The target is a bacterial DUF7336 domain-containing protein, or possibly one domain of it. Its site is an exposed, acidic strand edge, with an adjoining sheet surface and a histidine-bearing loop.

Target sequence: MTRVFLLEHLHLLGEDEEDVKALGIYSTREAAVAAVERFRKLPGFRDTPQMANHSKPGPAEGFNIDEYELDQDNWSEGYETQWM

Starting minibinder, 75 residues: GLKRFEVAVTITVTAGGKSKTRRVSMPVPIAPDEVRDFAENLFVPFGEEKFLRDLRDEFPGPVTVVVELEIVRLN

In silico complex, binder last:
């Protein structure tokens, strides 16, 4: 069973508006955590260096690590996009 | 050859009188003639699905989703 870890940085622009940067995909949680330490020193990211998540409670800004299983189909029902 | 692009999608989810917006961005080295397909067929659908999942407790019923895509060549 193979899992990968998506590292993101969350930055709030307003109460109902967030900016998310996809920083990398890592083969282990430990590698993603090591990457957090590297990003914490860079401009912008060092201003909100805490761990966060998309759901409350806890900090709303900072680094987030999400876990995904490889070789698992997503979007099994399909999708539609509305363009502006 | 490969060039660097920033691909960003802004997703606005609305139901009733409340709305949430997420902008997701990623720098990507990609052939210029492939970047639009990547953005429209992979980046946007993945970002939309992830945002809807993150919002499922707050927006449990039907929603309206508006998507705006930006592609900027970096160098």

The binder's second strand pairs with the backbone of target D16, E18, V20 and A22, while its helix lies across target L6, E8, D66 and Y68. All structures here are computed, and outcomes reflect a model's score for the interface, not measurements.

Problem. The first mutant combines K20T and R22D in the pairing strand with E40V and D54P in the helix. Binder K20 and R22 form salt bridges with target D16 and E18, respectively; E40 grazes target Y79, and D54 touches target H54. How does it fare?

Solution. It is far inferior by the score, with no reliable placement. Lost charge pairing and a helix proline are plausible causes.

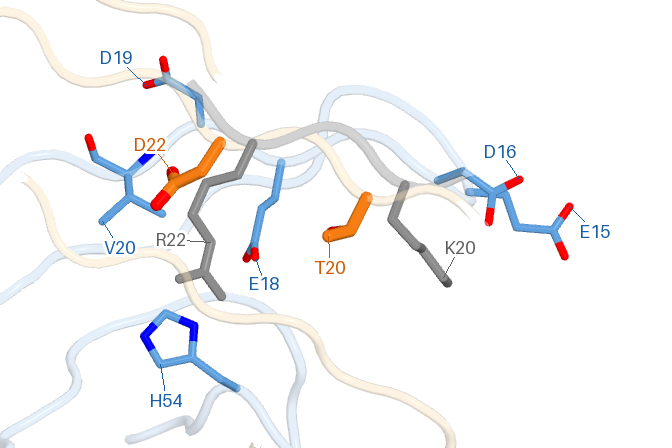
R22D and K20T, laid onto the earlier pose near target D16, E18 and H54, with old side chains gray, new ones orange and target residues blue. Only one of the repeated predictions is pictured each time, with dashes for its possible hydrogen bonds; the description keeps to bonds found in a majority of the models.

Problem. Consider K20Q, R23Y and V44P. Binder K20 pairs with target D16 and R23 with target D19, while helix residue V44 has no steady partner. What happens?

Solution. By the score, this mutant is far inferior. Its pose is uncertain, perhaps because two positive charges leave the acidic edge, or because proline disturbs the helix.

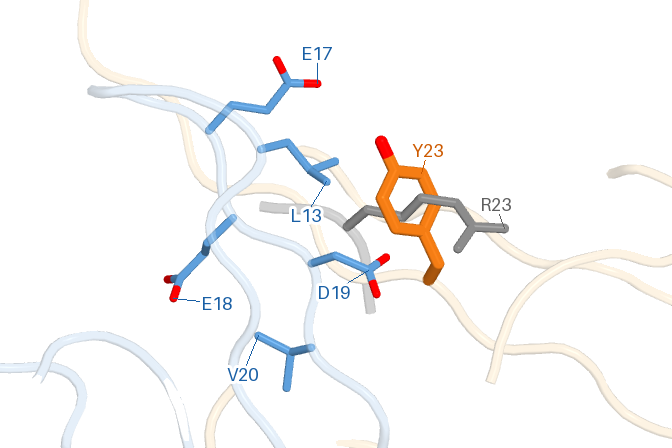
R23Y, laid onto the earlier pose beside target E17, E18 and D19.

Problem. Binder D54 rests against target H54. What does D54T do alone?

Solution. It is superior by the score and becomes the working design. T54 meets target S55 and K56, and binder K50 also gains packing against that loop. Shedding a negative charge near an acidic surface may help.

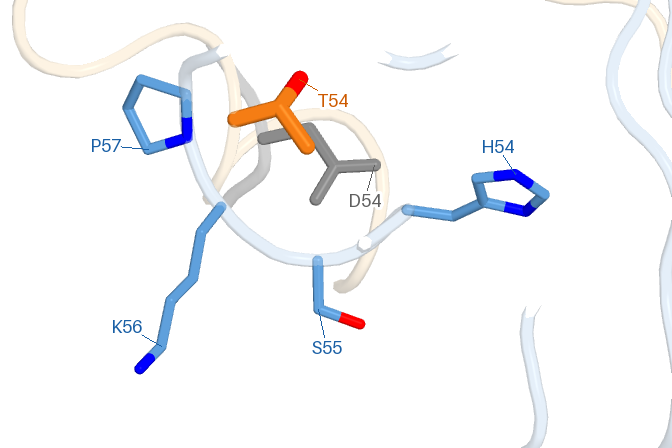
D54T near target H54, S55 and K56, with the old binder laid onto the new pose.

Problem. Binder P29, farther along the pairing strand, makes no lasting target contact. What about P29R?

Solution. The mutant is far inferior by the score. Arginine finds no partner, the binder shifts, and its R22 and K50 lose contacts with the target loop. Proline may maintain a useful strand shape.

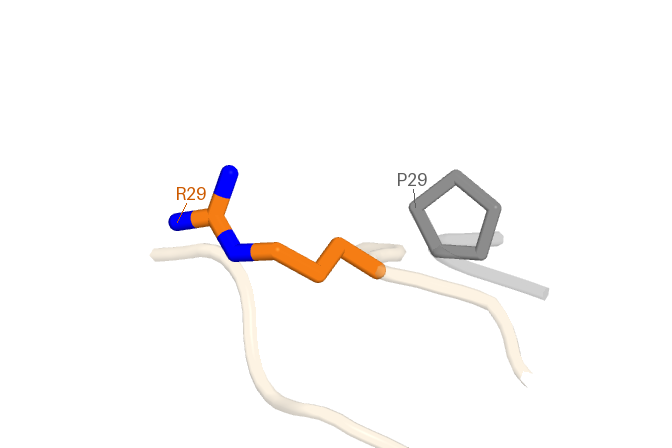
P29R, with no target residue near enough to draw.

Problem. Take R4E, F51H and T54Q. In the binder's first strand, R4 lacks a steady partner; in its helix, F51 brushes target E18 and T54 touches target S55 and K56. Which way does this go?

Solution. It proves far inferior by the score and cannot be placed reliably. Added negative charge might hurt, but the three effects cannot be separated.

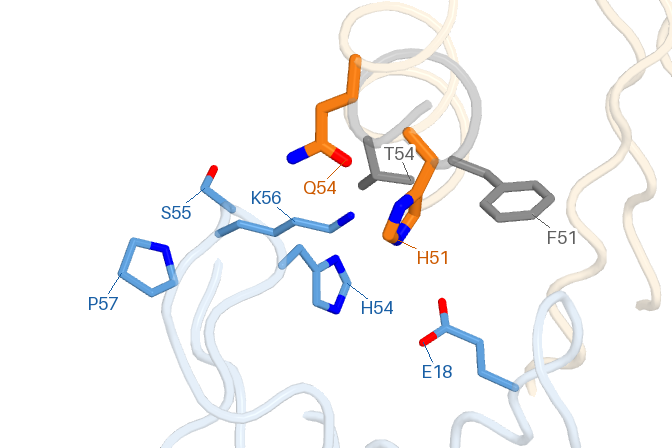
T54Q and F51H near target E18, H54, S55 and K56.

Problem. Now F51H comes with K18R and V44K. Binder F51 only skims target E18, and neither strand residue K18 nor V44 has a steady contact. What do you expect?

Solution. This mutant is superior by the score, and all three changes carry forward. H51 hydrogen-bonds to target E8 and lies against target V20, while R18 forms a salt bridge with target D16. Both supply partners for acidic groups, so either may contribute.

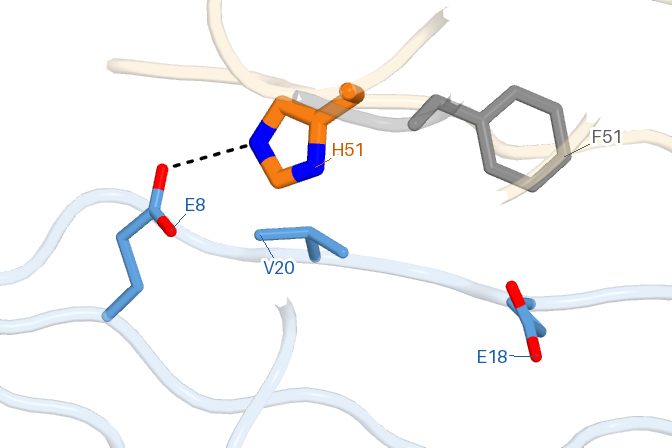
F51H among target E8, E18 and V20.

Problem. What follows from M26F, K50A and L55V? Binder M26 touches target A22, K50 bridges target E8 and D66 while resting on target L6, and L55 grazes target E18.

Solution. The result is far inferior by the score, with no dependable pose. Alanine cannot replace lysine's salt bridges, a likely cost, though the other changes may matter.

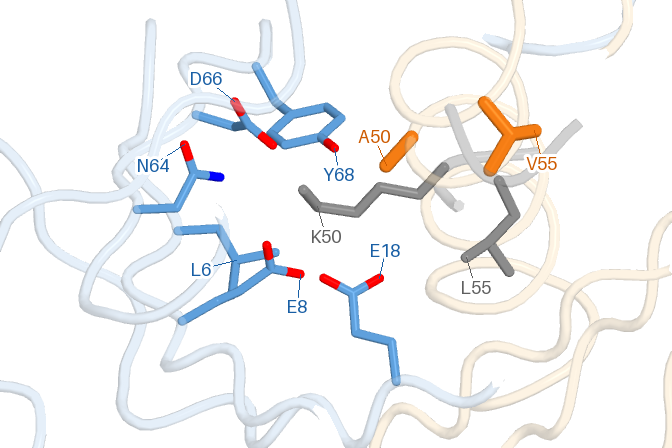
K50A and L55V near target L6, E8, E18 and D66.

Problem. Try K20H, F46I, K50H and L55E. Binder K20 now pairs with target E18, which L55 brushes; F46 touches target L6 and Y68, and K50 bridges target E8 and D66. How does this compare?

Solution. It is far inferior by the score, and its placement is unresolved. Replacing two lysines with mostly neutral histidines while adding glutamate probably suits the acidic site poorly.

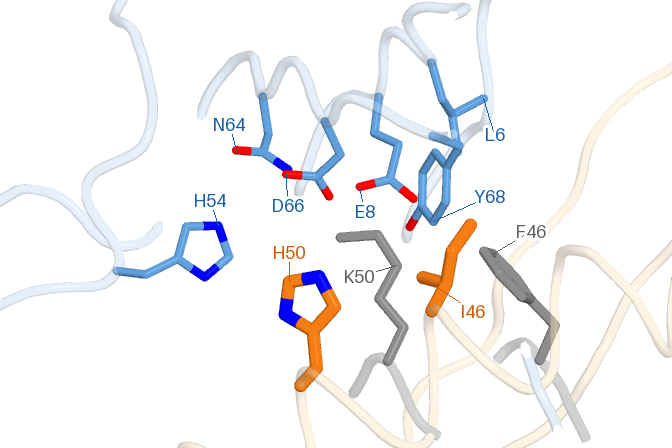
K50H and F46I near target L6, E8, D66 and Y68.

Problem. Suppose the changes are R18K, K20R, K50R and T54D. Binder R18 pairs with target D16, K20 with target E18, and K50 with target E8 and D66. T54 hydrogen-bonds to the backbone of target H54 and touches target S55. What results?

Solution. By the score, it is far inferior. R20 and R50 keep the salt bridges, but K18 loses its partner and D54 scarcely reaches the loop. Those losses may explain the decline, consistent with the earlier advantage of threonine over aspartate.

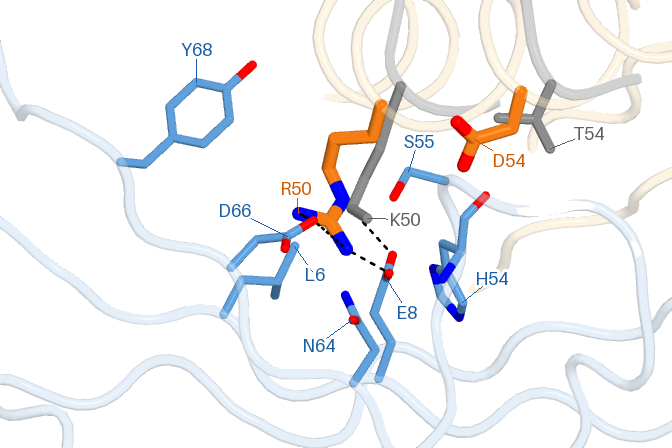
K50R and T54D near target E8, H54, S55 and D66.

Problem. Next come P27L, L42I, T54Q and E70S. Binder P27 grazes target A22, and T54 engages target H54 and S55. Helix residue L42 and third-strand E70 have no steady partners. Your prediction?

Solution. The mutant is superior by the score and becomes the working design. Q54 keeps the hydrogen bond to the target backbone, the other new residues make no lasting contacts, and binder R23 loses its bridge to target D19. These contacts do not explain the gain. With F51H and T54Q both now accepted, R4E becomes the likelier culprit in their earlier combination.

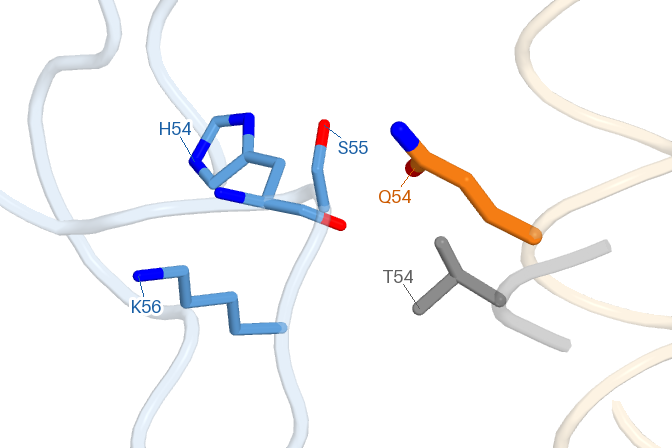
T54Q beside target H54, S55 and K56.

Problem. How about K20Y, H51I and L55Y? Binder K20 pairs with target E18, L55 skims that same residue, and H51 engages target E8 and V20.

Solution. This one is far inferior by the score and lacks a trustworthy pose. Tyrosine cannot keep the salt bridge, nor isoleucine the hydrogen bond, which may account for it.

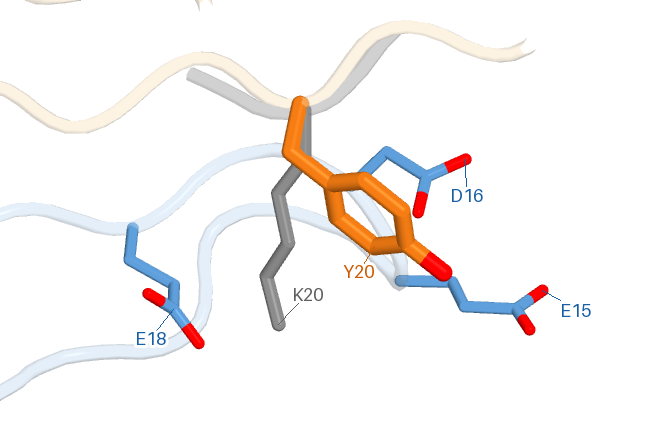
K20Y, laid onto the earlier pose near target E15, D16 and E18.

Problem. D37, in the binder's helix, has no steady target contact. What does D37R bring?

Solution. It is about level by the score and is not kept. R37 also lacks a partner, suggesting that positive charge alone is not enough.

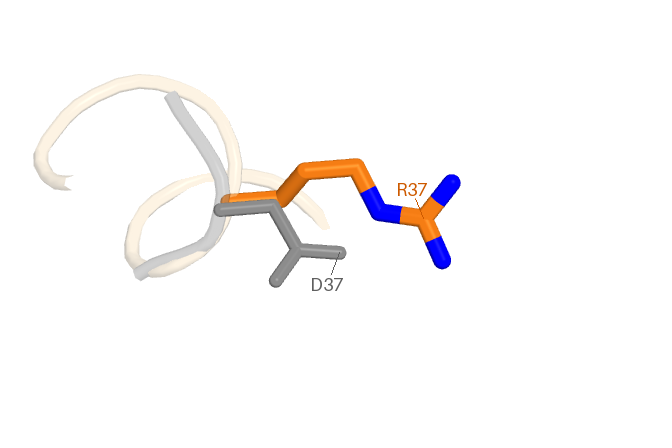
D37R, with no target residue within drawing range.

Problem. Consider T21H, S25I and K50N. Binder T21 pairs through its backbone with target D16 and E18, and S25 with target V20 and A22. K50 bridges target E8 and D66. Where does this land?

Solution. It is far inferior by the score. The backbone pairing survives, but N50 hydrogen-bonds to target Y68 instead of bridging the acids, which seems the likeliest cost.

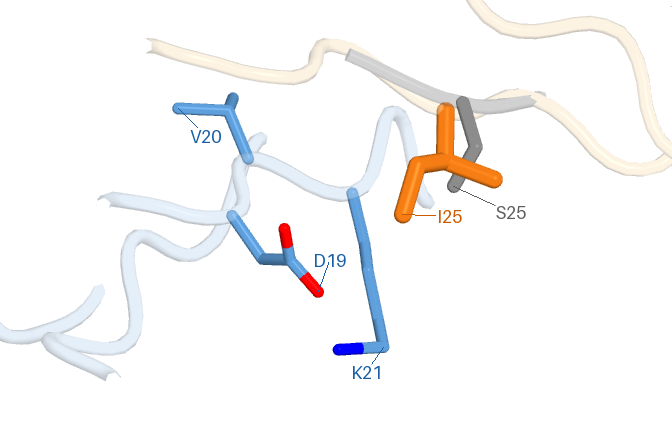
S25I beside target D19, V20 and K21.

Problem. Binder D57 sits in the helix without a steady target partner. What does D57P do?

Solution. It is superior by the score and joins the working design. P57 makes no lasting contact, though binder K50 gains packing against target D66. The contacts explain little; removing an acid or adjusting the helix's shape may help.

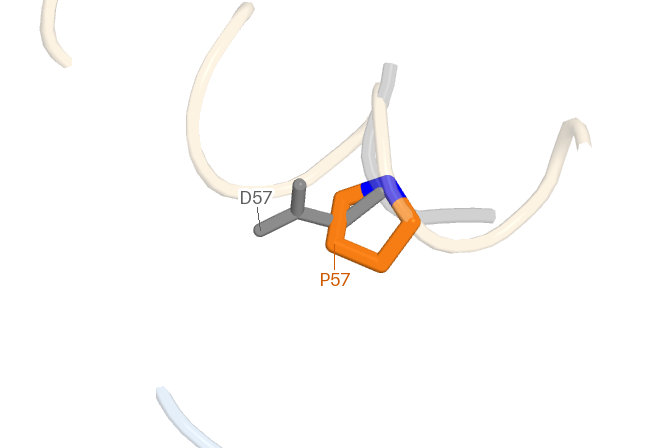
D57P, with no target residue close enough to show.

Problem. Take R22M, V24E, K50H and Q54F. Binder R22 pairs with target E18, V24 touches target V20, K50 bridges target E8 and D66, and Q54 meets target H54. What is the effect?

Solution. The mutant is far inferior by the score, with no reliable pose. Lost salt bridges and an acid facing target V20 are plausible reasons.

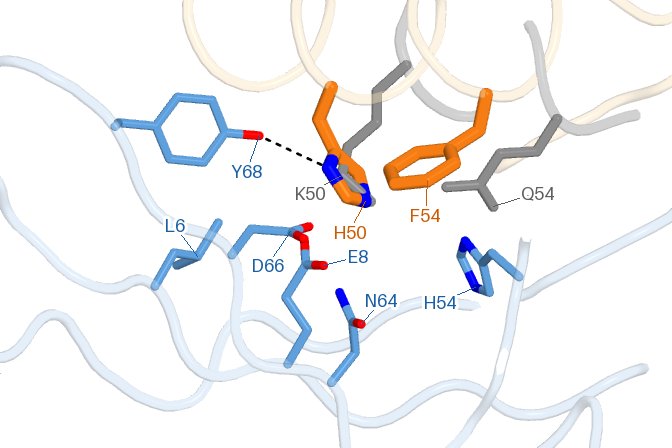
K50H and Q54F near target E8, H54 and D66.

Problem. Binder H51 hydrogen-bonds to target E8 and leans on target V20. How does H51S fare?

Solution. By the score, it is far inferior. S51 keeps neither contact, and binder K50 loses its packing against target D66. Serine is polar but probably too short to reach.

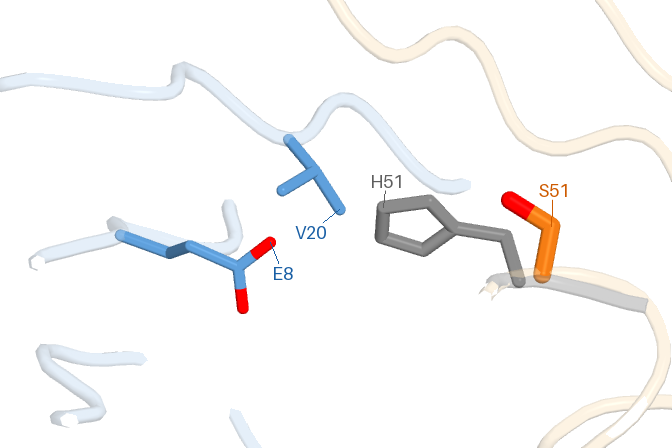
H51S near target E8 and V20.

The best design overall is the D57P mutant, far superior to the start by the score and with a confidently predicted interface. It carries K18R, P27L, L42I, V44K, F51H, D54Q, D57P and E70S.

Final sequence: GLKRFEVAVTITVTAGGRSKTRRVSMLVPIAPDEVRDFAENIFKPFGEEKHLRQLRPEFPGPVTVVVELSIVRLN

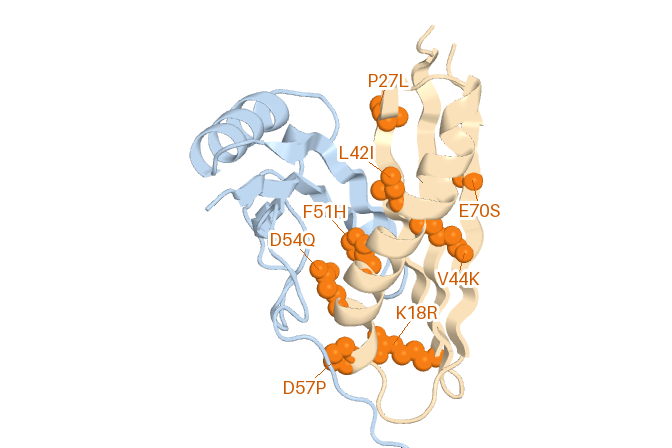
The final complex, with the target pale blue, the binder pale orange and side chains that differ from the start as orange spheres.

What, then, does this target want? The predictions favor a binder strand whose positions 21, 23 and 25 pair with the target backbone. Along it, basic R18, K20 and R22 meet target D16 and E18, while hydrophobic V24 and M26 cover target V20 and A22.

In the binder's helix, they favor histidine at 51, reaching target E8 and V20, and lysine at 50, bridging target E8 and D66, although K50 is never changed alone. At 54, they prefer a neutral polar residue, threonine or glutamine, against the target loop.

They argue against stripping positive charges from the interface, restoring aspartate at binder position 54, shortening H51 to serine or replacing P29 with arginine. Proline at 29 and 57 shows that binder residues without steady target contacts can still matter to predicted binding.